Designing a nanobody against a Pseudomonas OmpA family protein

The target was an OmpA family protein from Pseudomonas, possibly a single domain of it.

Target sequence: MKFDFDKSNVKSQYMPDINNVADFMKQYPSTTTTVAGYTDSVGTDAYNLKLSQRRADAVRAALVNQGVASNRVDAVGHGKANPVATNATAEGRALNRRVEATVQAEAK

Starting nanobody: DVQLVESGGGLVQPGGSLRLSCAASESILKPYLMAWYRQGPGEQRELVAVISNLGGTRYADSVKGRFTISRDNAKNMVYLLMSNLRPEDTAVYYCNRPLAGPWGQGTQVTVSS

Predicted structure:
């Protein structure tokens, strides 16, 4: 899931997948989600930790708005850590502005 | 990083069947939801089926009763058995972890006489 520079809003194109995951989690109440937010390398470490946390919180809020209990979604910002592409190009920085989320089933 | 490779697509007549396969590059599928998506010409990518590591499933209404998602965690495989195929099922099919990346290249399914 990608974000524009300095933005933390969930783009509308991702809302169908959020809705489908939320519906699955409501059907299977033992499932949980871990949401990790990231930035590109532009800006201070402190600013990027806050921005990445806002990105993760936005995805968590979208799931909660669809009826997922808030204690089933863990959201953490990692700032500019763990780049998936070079920060030297605009294209690479766009790939790094992201959220990575996993949905896990738990035993009953 | 996990890479997912889709295979098993092809040309099939209406009413036919295909089994799609999704291979993970690493043995880390076990804790995740896995899903099949499809994207028809000029359309948005849509969810087709979801399966949990415990075997719970959910299907799009358009494929219920015709498609079956399954997984083999020991082999790091996810499958989609498609039966009674219709021209509307023509699309590139992708497997992925919901809300995650990356996307593979997909596998083309074409339903035509």
């Amino acid at each position: 899931m990608k974000f524009d520079f300095d933005k933390s809003n969930v783009k509308s194109q991702y809302m169908p997948d959020i809705n489908n995951v939320a519906d699955f989690m409501k059907q299977y109440p033992s499932t949980t989600t871990t949401v990790a937010g990231y930035t590109d390398s532009v800006g201070t470490d402190a600013y990027n930790l806050k921005l990445s946390q806002r990105r993760a919180d936005a995805v968590r809020a979208a799931l909660v708005n669809q009826g997922v209990a808030s204690n089933r979604v863990d959201a953490v910002g990692h700032g500019k850590a763990n780049p998936v592409a070079t920060n030297a190009t605009a294209e690479g920085r766009a790939l790094n502005r992201r959220v990575e989320a996993t949905v896990q089933a738990e035993a009953k | 990083d996990v890479q997912l490779v889709e295979s098993g697509g092809g040309l099939v007549q209406p009413g036919g069947s295909l089994r799609l396969s999704c291979a993970a590059s690493e043995s880390i599928l076990k804790p995740y939801l896995m899903a099949w998506y499809r994207q028809g010409p000029g359309e948005q990518r849509e969810l087709v089926a979801v399966i949990s590591n415990l075997g719970g499933t959910r299907y799009a209404d358009s494929v219920k009763g015709r498609f079956t998602i399954s997984r083999d965690n020991a082999k790091n495989m996810v499958y989609l058995l498609m039966s009674n195929l219709r021209p509307e099922d023509t699309a590139v099919y992708y497997c992925n972890r919901p809300l995650a990346g990356p996307w593979g290249q997909g596998t083309q399914v074409t339903v035509s006489s």

The target's site combined a helical face (including Asp17, Ile18, Val21, Asp23 and Phe24), a strand from Val99 to Val103, and nearby residues such as Met1, Tyr28 and Ala105. Numbering was sequential along each chain and followed no antibody scheme.

All structures and binding outcomes here were computed, and none was measured. Each round made substitutions in the nanobody that was best so far, called the template.

Round 1. Leu33→Thr + Asn53→Val + Thr57→Leu + Arg58→Val was a large setback for predicted binding. The variant could not be placed reliably on the target. Binder Leu33 had rested against target Phe24 and Val103, and binder Arg58 had formed a salt bridge with target Asp23, which valine cannot do.

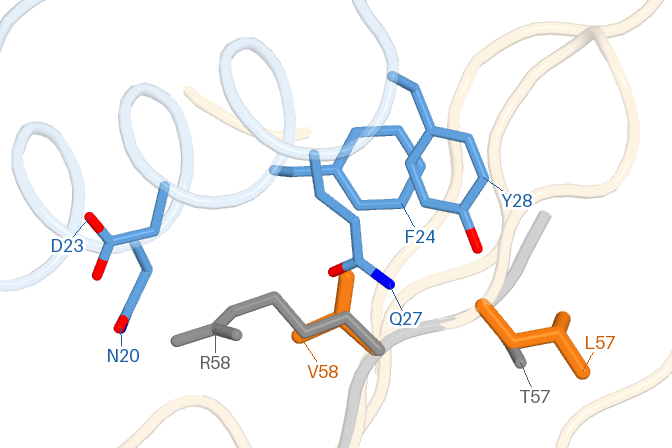
Arg58→Val + Thr57→Leu laid onto the template's pose near target Asp23, Phe24 and Tyr28, with old side chains gray, new ones orange and target residues blue. Throughout, dashed lines are the polar contacts of just the one model drawn; some don't hold up in repeat predictions, and the text doesn't count them.

Round 2. With Pro31→Gln + Val50→Trp + Arg58→Asn + Ala100→Leu in place, the binder was predicted to fall far below the template. No dependable complex emerged. Tryptophan may have crowded target Phe24, which binder Val50 had touched, and asparagine lacked the charge to pair with target Asp23.

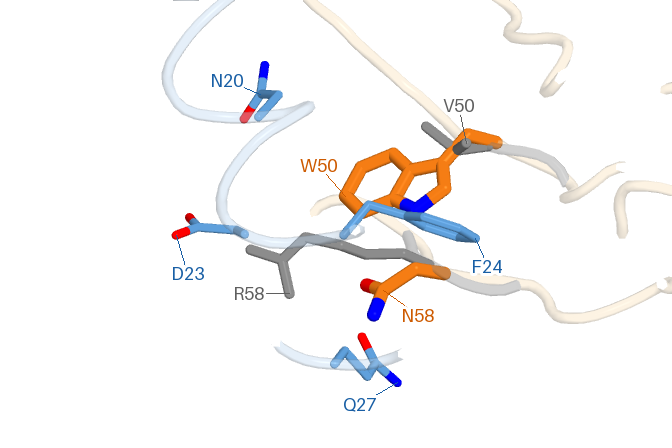
Val50→Trp + Arg58→Asn laid onto the template's pose near target Asp23 and Phe24.

Round 3. For Tyr32→Asp + Leu33→Met + Asn53→Asp + Ala100→Leu, modelled binding worsened greatly. The binding geometry became uncertain. Binder Tyr32 and Leu33 had lain along the target strand at Thr102 and Val103, and a short, charged aspartate probably replaced the aromatic surface poorly.

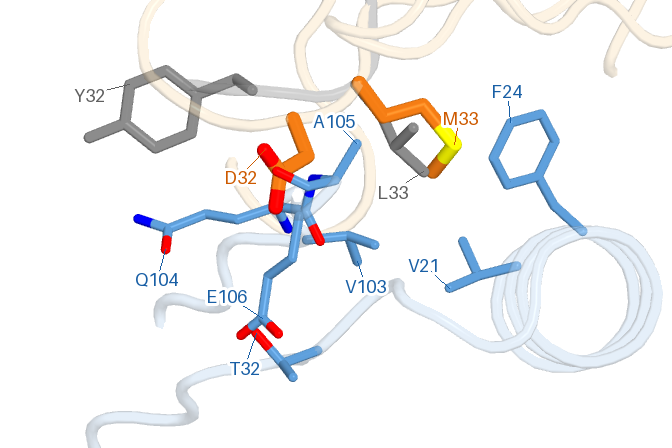
Leu33→Met + Tyr32→Asp laid onto the template's pose near target Phe24 and Val103.

Round 4. Following Asn53→Asp + Leu54→Glu + Gly56→Arg + Leu99→Val, the target was expected to be bound far less well. No reliable arrangement was found. Binder Leu99, in CDR3, had nestled among target Ile18, Val21 and Ala101, which valine might not reach, while glutamate put charge where binder Leu54 had met target Ala105.

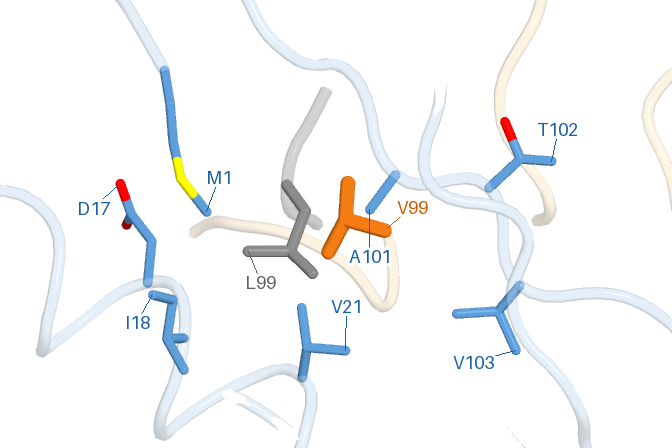
Leu99→Val with target Ile18, Val21 and Ala101.

Round 5. Val50→Asp + Gly56→Lys proved a major setback in the predictions. The complex was left unresolved. Both substitutions brought charge near target Phe24, and burying charge against a nonpolar ring usually costs hydration energy.

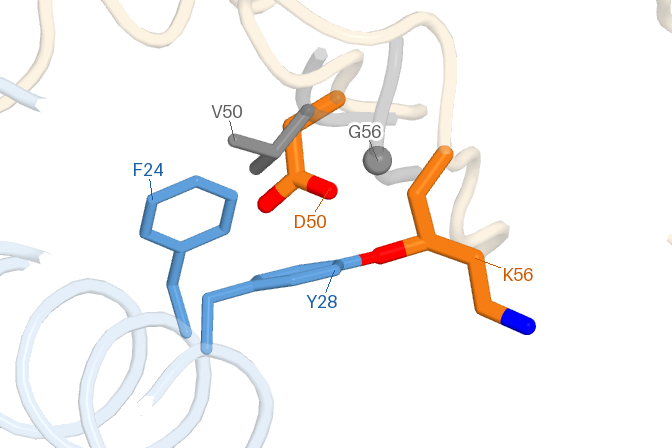
Gly56→Lys + Val50→Asp with target Phe24 and Tyr28.

Round 6. Carrying Pro31→Tyr + Pro98→Leu, the binder was predicted to underperform the template badly. Its position was uncertain. Binder Pro31 had touched target Gln104, while binder Pro98 had only grazed Asp17, Val21 and Ala101. These modest contacts did not explain the loss.

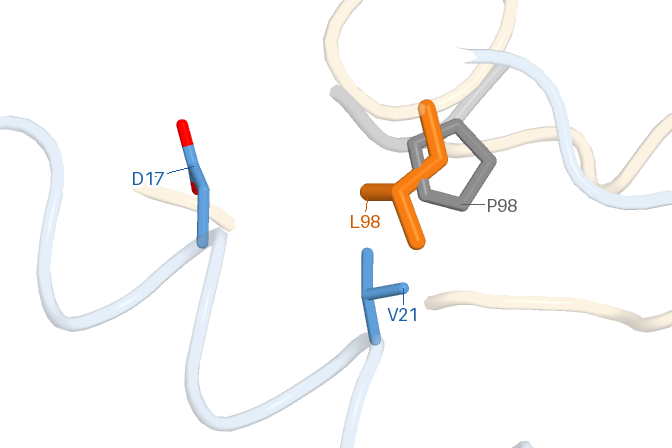
Pro98→Leu with target Asp17 and Val21.

Round 7. With Ser52→Asp + Leu99→Met, predicted binding improved, and this became the template. Binder Asp52 kept the contact with target Phe24 and added Ala105. Binder Met99 lost a backbone hydrogen bond to target Ala101 but also reached Met1 and Leu63, plausibly through its long, flexible side chain. Neither substitution was tested alone.

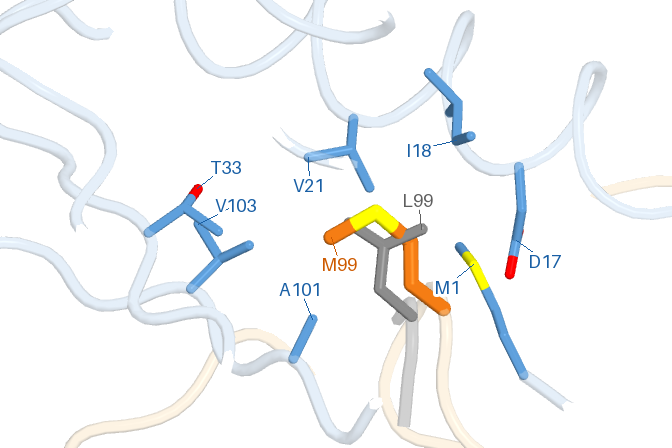
Leu99→Met with target Met1, Ile18, Val21 and Ala101.

Round 8. After Leu33→Thr + Thr57→Ser, the target was expected to be held far more weakly. No trustworthy complex formed. Binder residue 57 had hydrogen-bonded to target Tyr28 through its backbone, which serine could also do, so suspicion fell on losing leucine's nonpolar contact with target Phe24 and Val103.

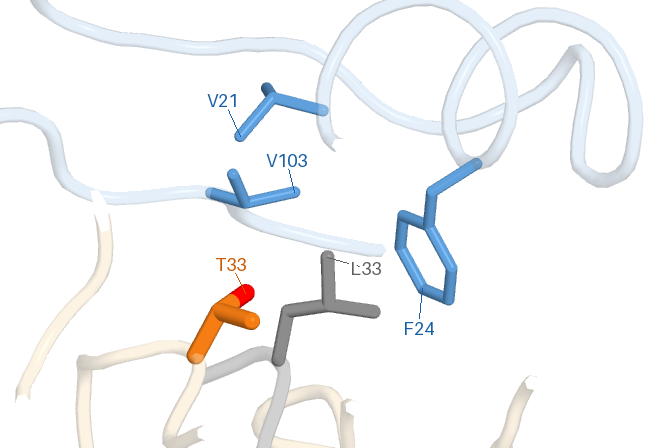
Leu33→Thr with target Val21, Phe24 and Val103.

Round 9. Asp52→Ile + Thr57→Leu dealt predicted binding a large setback. Binder Ile52 still met target Phe24 and Ala105 and added Gln104, and Leu57 kept the backbone bond to target Tyr28. However, binder Asn53 lost its hydrogen bond and packing with target Ala105, suggesting that CDR2 had shifted.

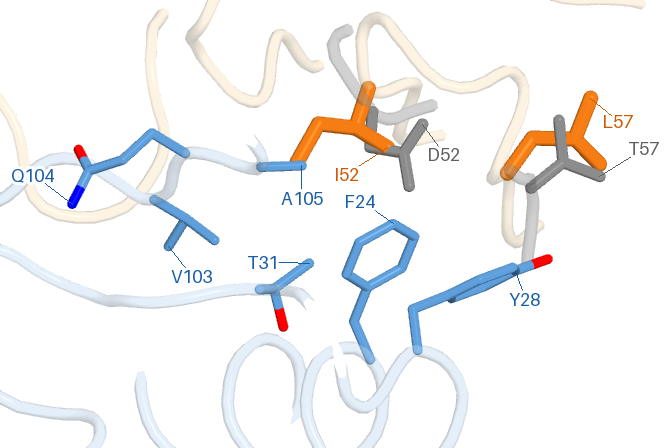
Asp52→Ile + Thr57→Leu with target Phe24, Tyr28, Gln104 and Ala105.

Round 10. With Pro31→Arg + Leu54→Arg in place, the binder was computed to trail the template. Binder Arg31 only brushed the target strand, Arg54 kept target Ala105 but lost Ala107, and Asn53 no longer leaned on Ala105. These small alanines probably suited leucine better than a charged side chain.

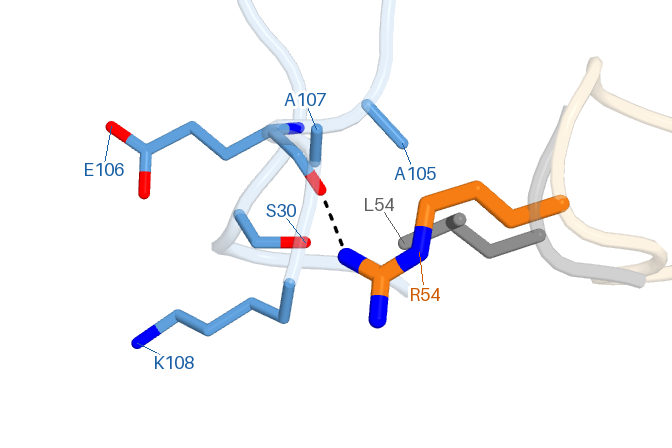
Leu54→Arg with target Ala105, Glu106 and Ala107.

Round 11. For Tyr32→Phe + Leu33→Lys, modelled binding worsened sharply. The variant had no dependable placement. Tyrosine lost only its hydroxyl, whereas lysine brought charge to target Phe24 and Val103, making it the likelier cause.

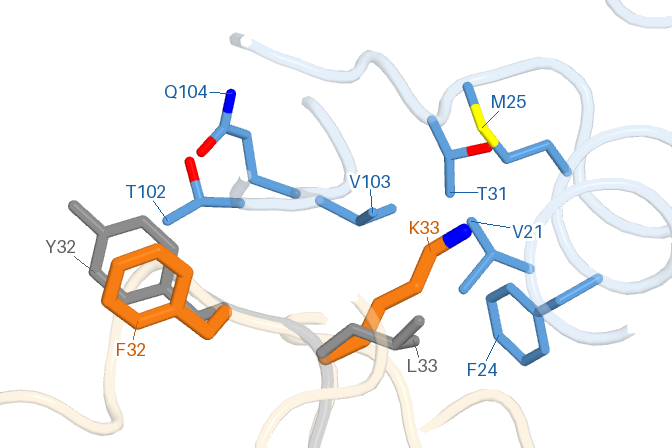
Leu33→Lys + Tyr32→Phe laid onto the template's pose near target Phe24, Thr102 and Val103.

Round 12. Following Leu33→Val + Gly56→Phe, the target was predicted to be bound much less well. The complex was again uncertain. Valine may have been too short to span target Phe24 and Val103, or phenylalanine too bulky where glycine had skimmed Phe24 and Tyr28.

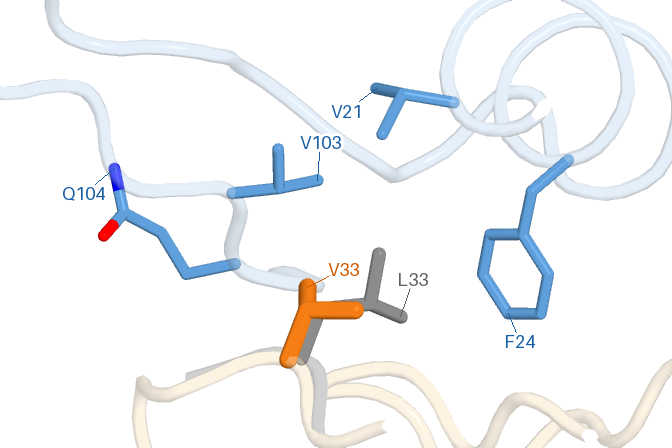
Leu33→Val laid onto the template's pose near target Phe24 and Val103.

Round 13. Asp52→Leu + Asn53→Asp + Pro98→Ile + Met99→Phe was a setback for predicted binding. Binder Phe99 occupied the same hydrophobic pocket, trading a backbone bond to target Asp17 for one to Met1, and Ile98 retained target Val21. Binder residues 52 to 54 all lost their hold on target Ala105, which may have outweighed any gain.

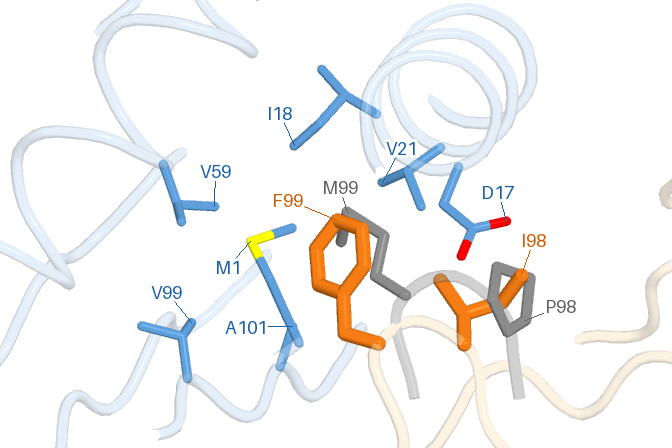
Met99→Phe + Pro98→Ile with target Met1, Ile18, Val21 and Val59.

Round 14. With Gly56→Leu + Met99→Leu, the binder was predicted to outbind the template, and replaced it. Binder Leu56 lay against target Tyr28, which glycine had scarcely reached, while the restored Leu99 gave up target Met1 and Leu63. Binder Pro31 and Ala100 gained strand contacts, although Leu33 and Asn53 lost hydrogen bonds to the target's backbone. Covering the tyrosine ring plausibly helped.

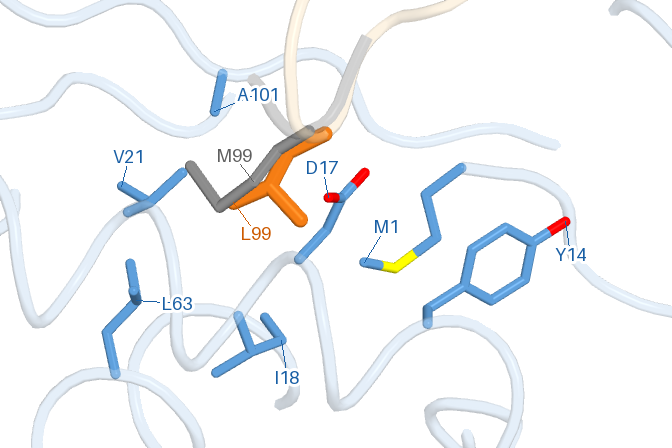
Met99→Leu with target Asp17, Ile18, Val21 and Ala101.

Round 15. For Tyr32→Val + Leu99→Trp, computed binding fell steeply. No reliable complex remained. Valine could not reproduce the hydrogen bond that binder Tyr32 now made to target Glu100, and tryptophan may have overfilled the pocket at target Ile18 and Val21.

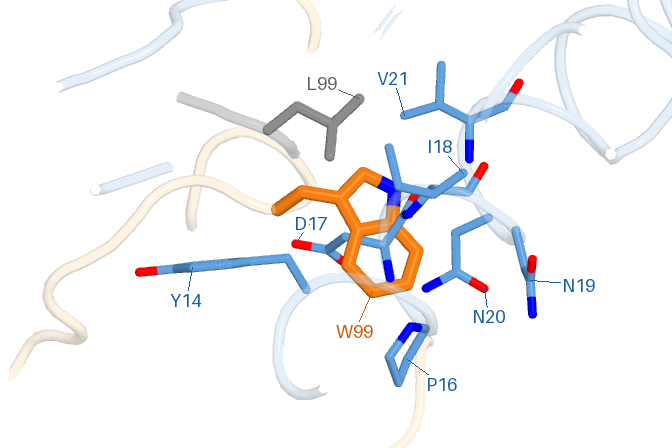
Leu99→Trp laid onto the template's pose near target Asp17, Ile18 and Val21.

Round 16. After Asp52→Gly + Arg58→Asn, the target was expected to be bound far worse. Binder Asn58 preserved a hydrogen bond to target Gln27 but lacked arginine's packing against Asp23, Phe24 and Gln27. Binder Gly52 hardly reached Phe24, and framework Tyr37 lost packing with target Asp17. Both shorter residues apparently left the helix less covered.

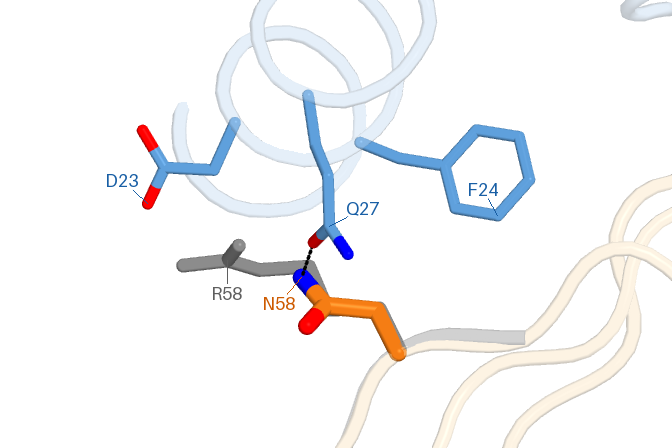
Arg58→Asn with target Asp23, Phe24 and Gln27.

Round 17. Pro31→Tyr + Pro98→Lys set predicted binding far back. The variant's placement was unreliable. Tyrosine may have disturbed the backbone pairing of binder residue 31 with target Val103, while lysine brought charge near nonpolar Val21.

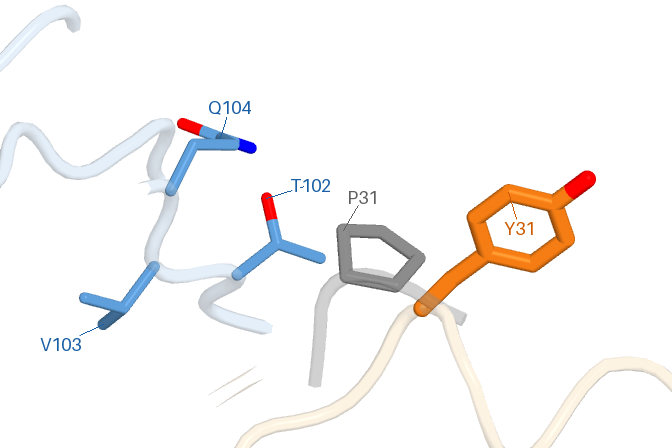
Pro31→Tyr laid onto the template's pose near target Thr102, Val103 and Gln104.

Round 18. With Pro31→Gly + Asn53→Asp + Thr57→Met + Pro98→Ile in place, the binder was predicted to surpass the template, and succeeded it. Binder Gly31 and Met57 retained backbone bonds to target Val103 and Tyr28, while Asp53 made no stable contact. Binder Ile98 settled against target Asp17 and Val21, and Leu99 gained packing and a backbone bond with target Met1. A closer CDR3 fit was a plausible explanation, though no substitution was isolated.

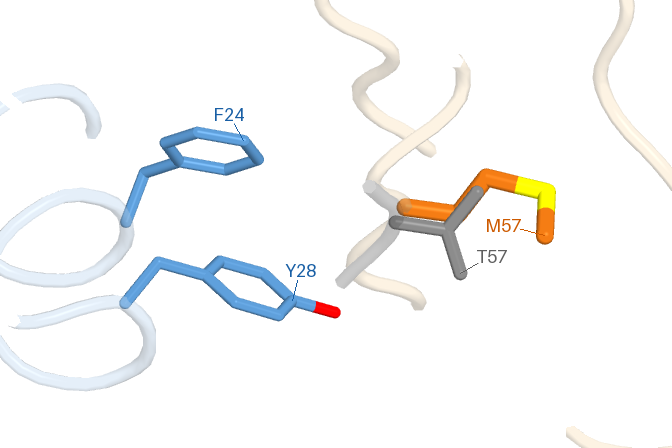
Thr57→Met with target Phe24 and Tyr28.

Round 19. For Gly31→Leu + Leu33→Tyr + Met57→Ile + Arg58→Tyr, modelled binding worsened greatly. The complex could not be resolved. Tyrosine may have fitted poorly where binder Leu33 had met target Val21, Phe24 and Val103, and binder Arg58 was no longer there to bond with target Gln27.

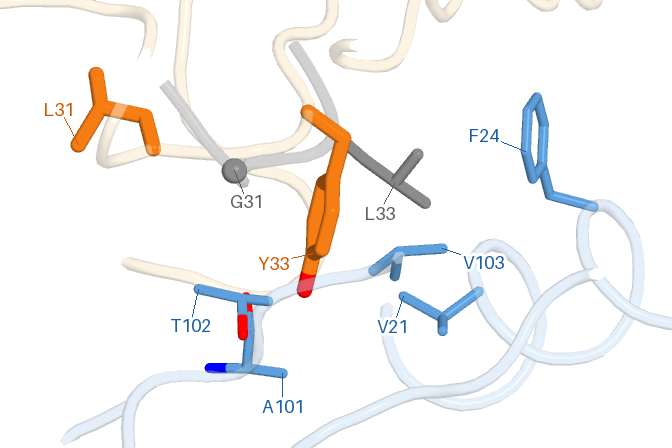
Leu33→Tyr + Gly31→Leu laid onto the template's pose near target Val21, Phe24 and Val103.

The best design came from round 18, with a confidently modelled interface and far better predicted binding than the start. It carried Pro31→Gly + Ser52→Asp + Asn53→Asp + Gly56→Leu + Thr57→Met + Pro98→Ile.

Final nanobody: DVQLVESGGGLVQPGGSLRLSCAASESILKGYLMAWYRQGPGEQRELVAVIDDLGLMRYADSVKGRFTISRDNAKNMVYLLMSNLRPEDTAVYYCNRILAGPWGQGTQVTVSS

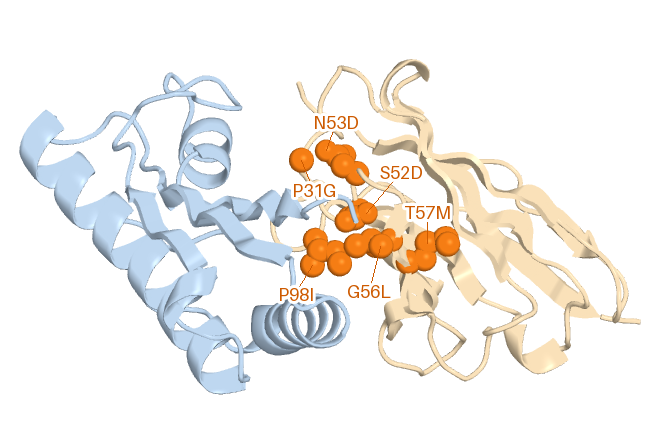
The whole final complex, with the target pale blue, the binder pale orange and side chains that differ from the start as orange spheres.

The predictions favored medium-sized nonpolar side chains over the target's hydrophobic face: binder Leu33 against Val21, Phe24 and Val103, Val50 and Leu56 around Phe24 and Tyr28, Leu54 by Ala105 and Ala107, Ile98 on Val21, and leucine or methionine at 99 by Ile18 and Ala101. They also favored polar partners at the edges, with binder Tyr32 bonding to target Glu100, Tyr37 to Asp17 and Arg58 to Gln27. Backbone bonds came from binder positions 31, 57 and 99, with glycine or proline preferred at 31.

Every variant that replaced binder Leu33 or Arg58 was predicted to be far worse. The predictions also disfavored charge at binder positions 50, 54 and 56 and tryptophan at 50 or 99, although Asp52 was accepted beside target Phe24. Because substitutions always came in groups, these single-position preferences remained inferences.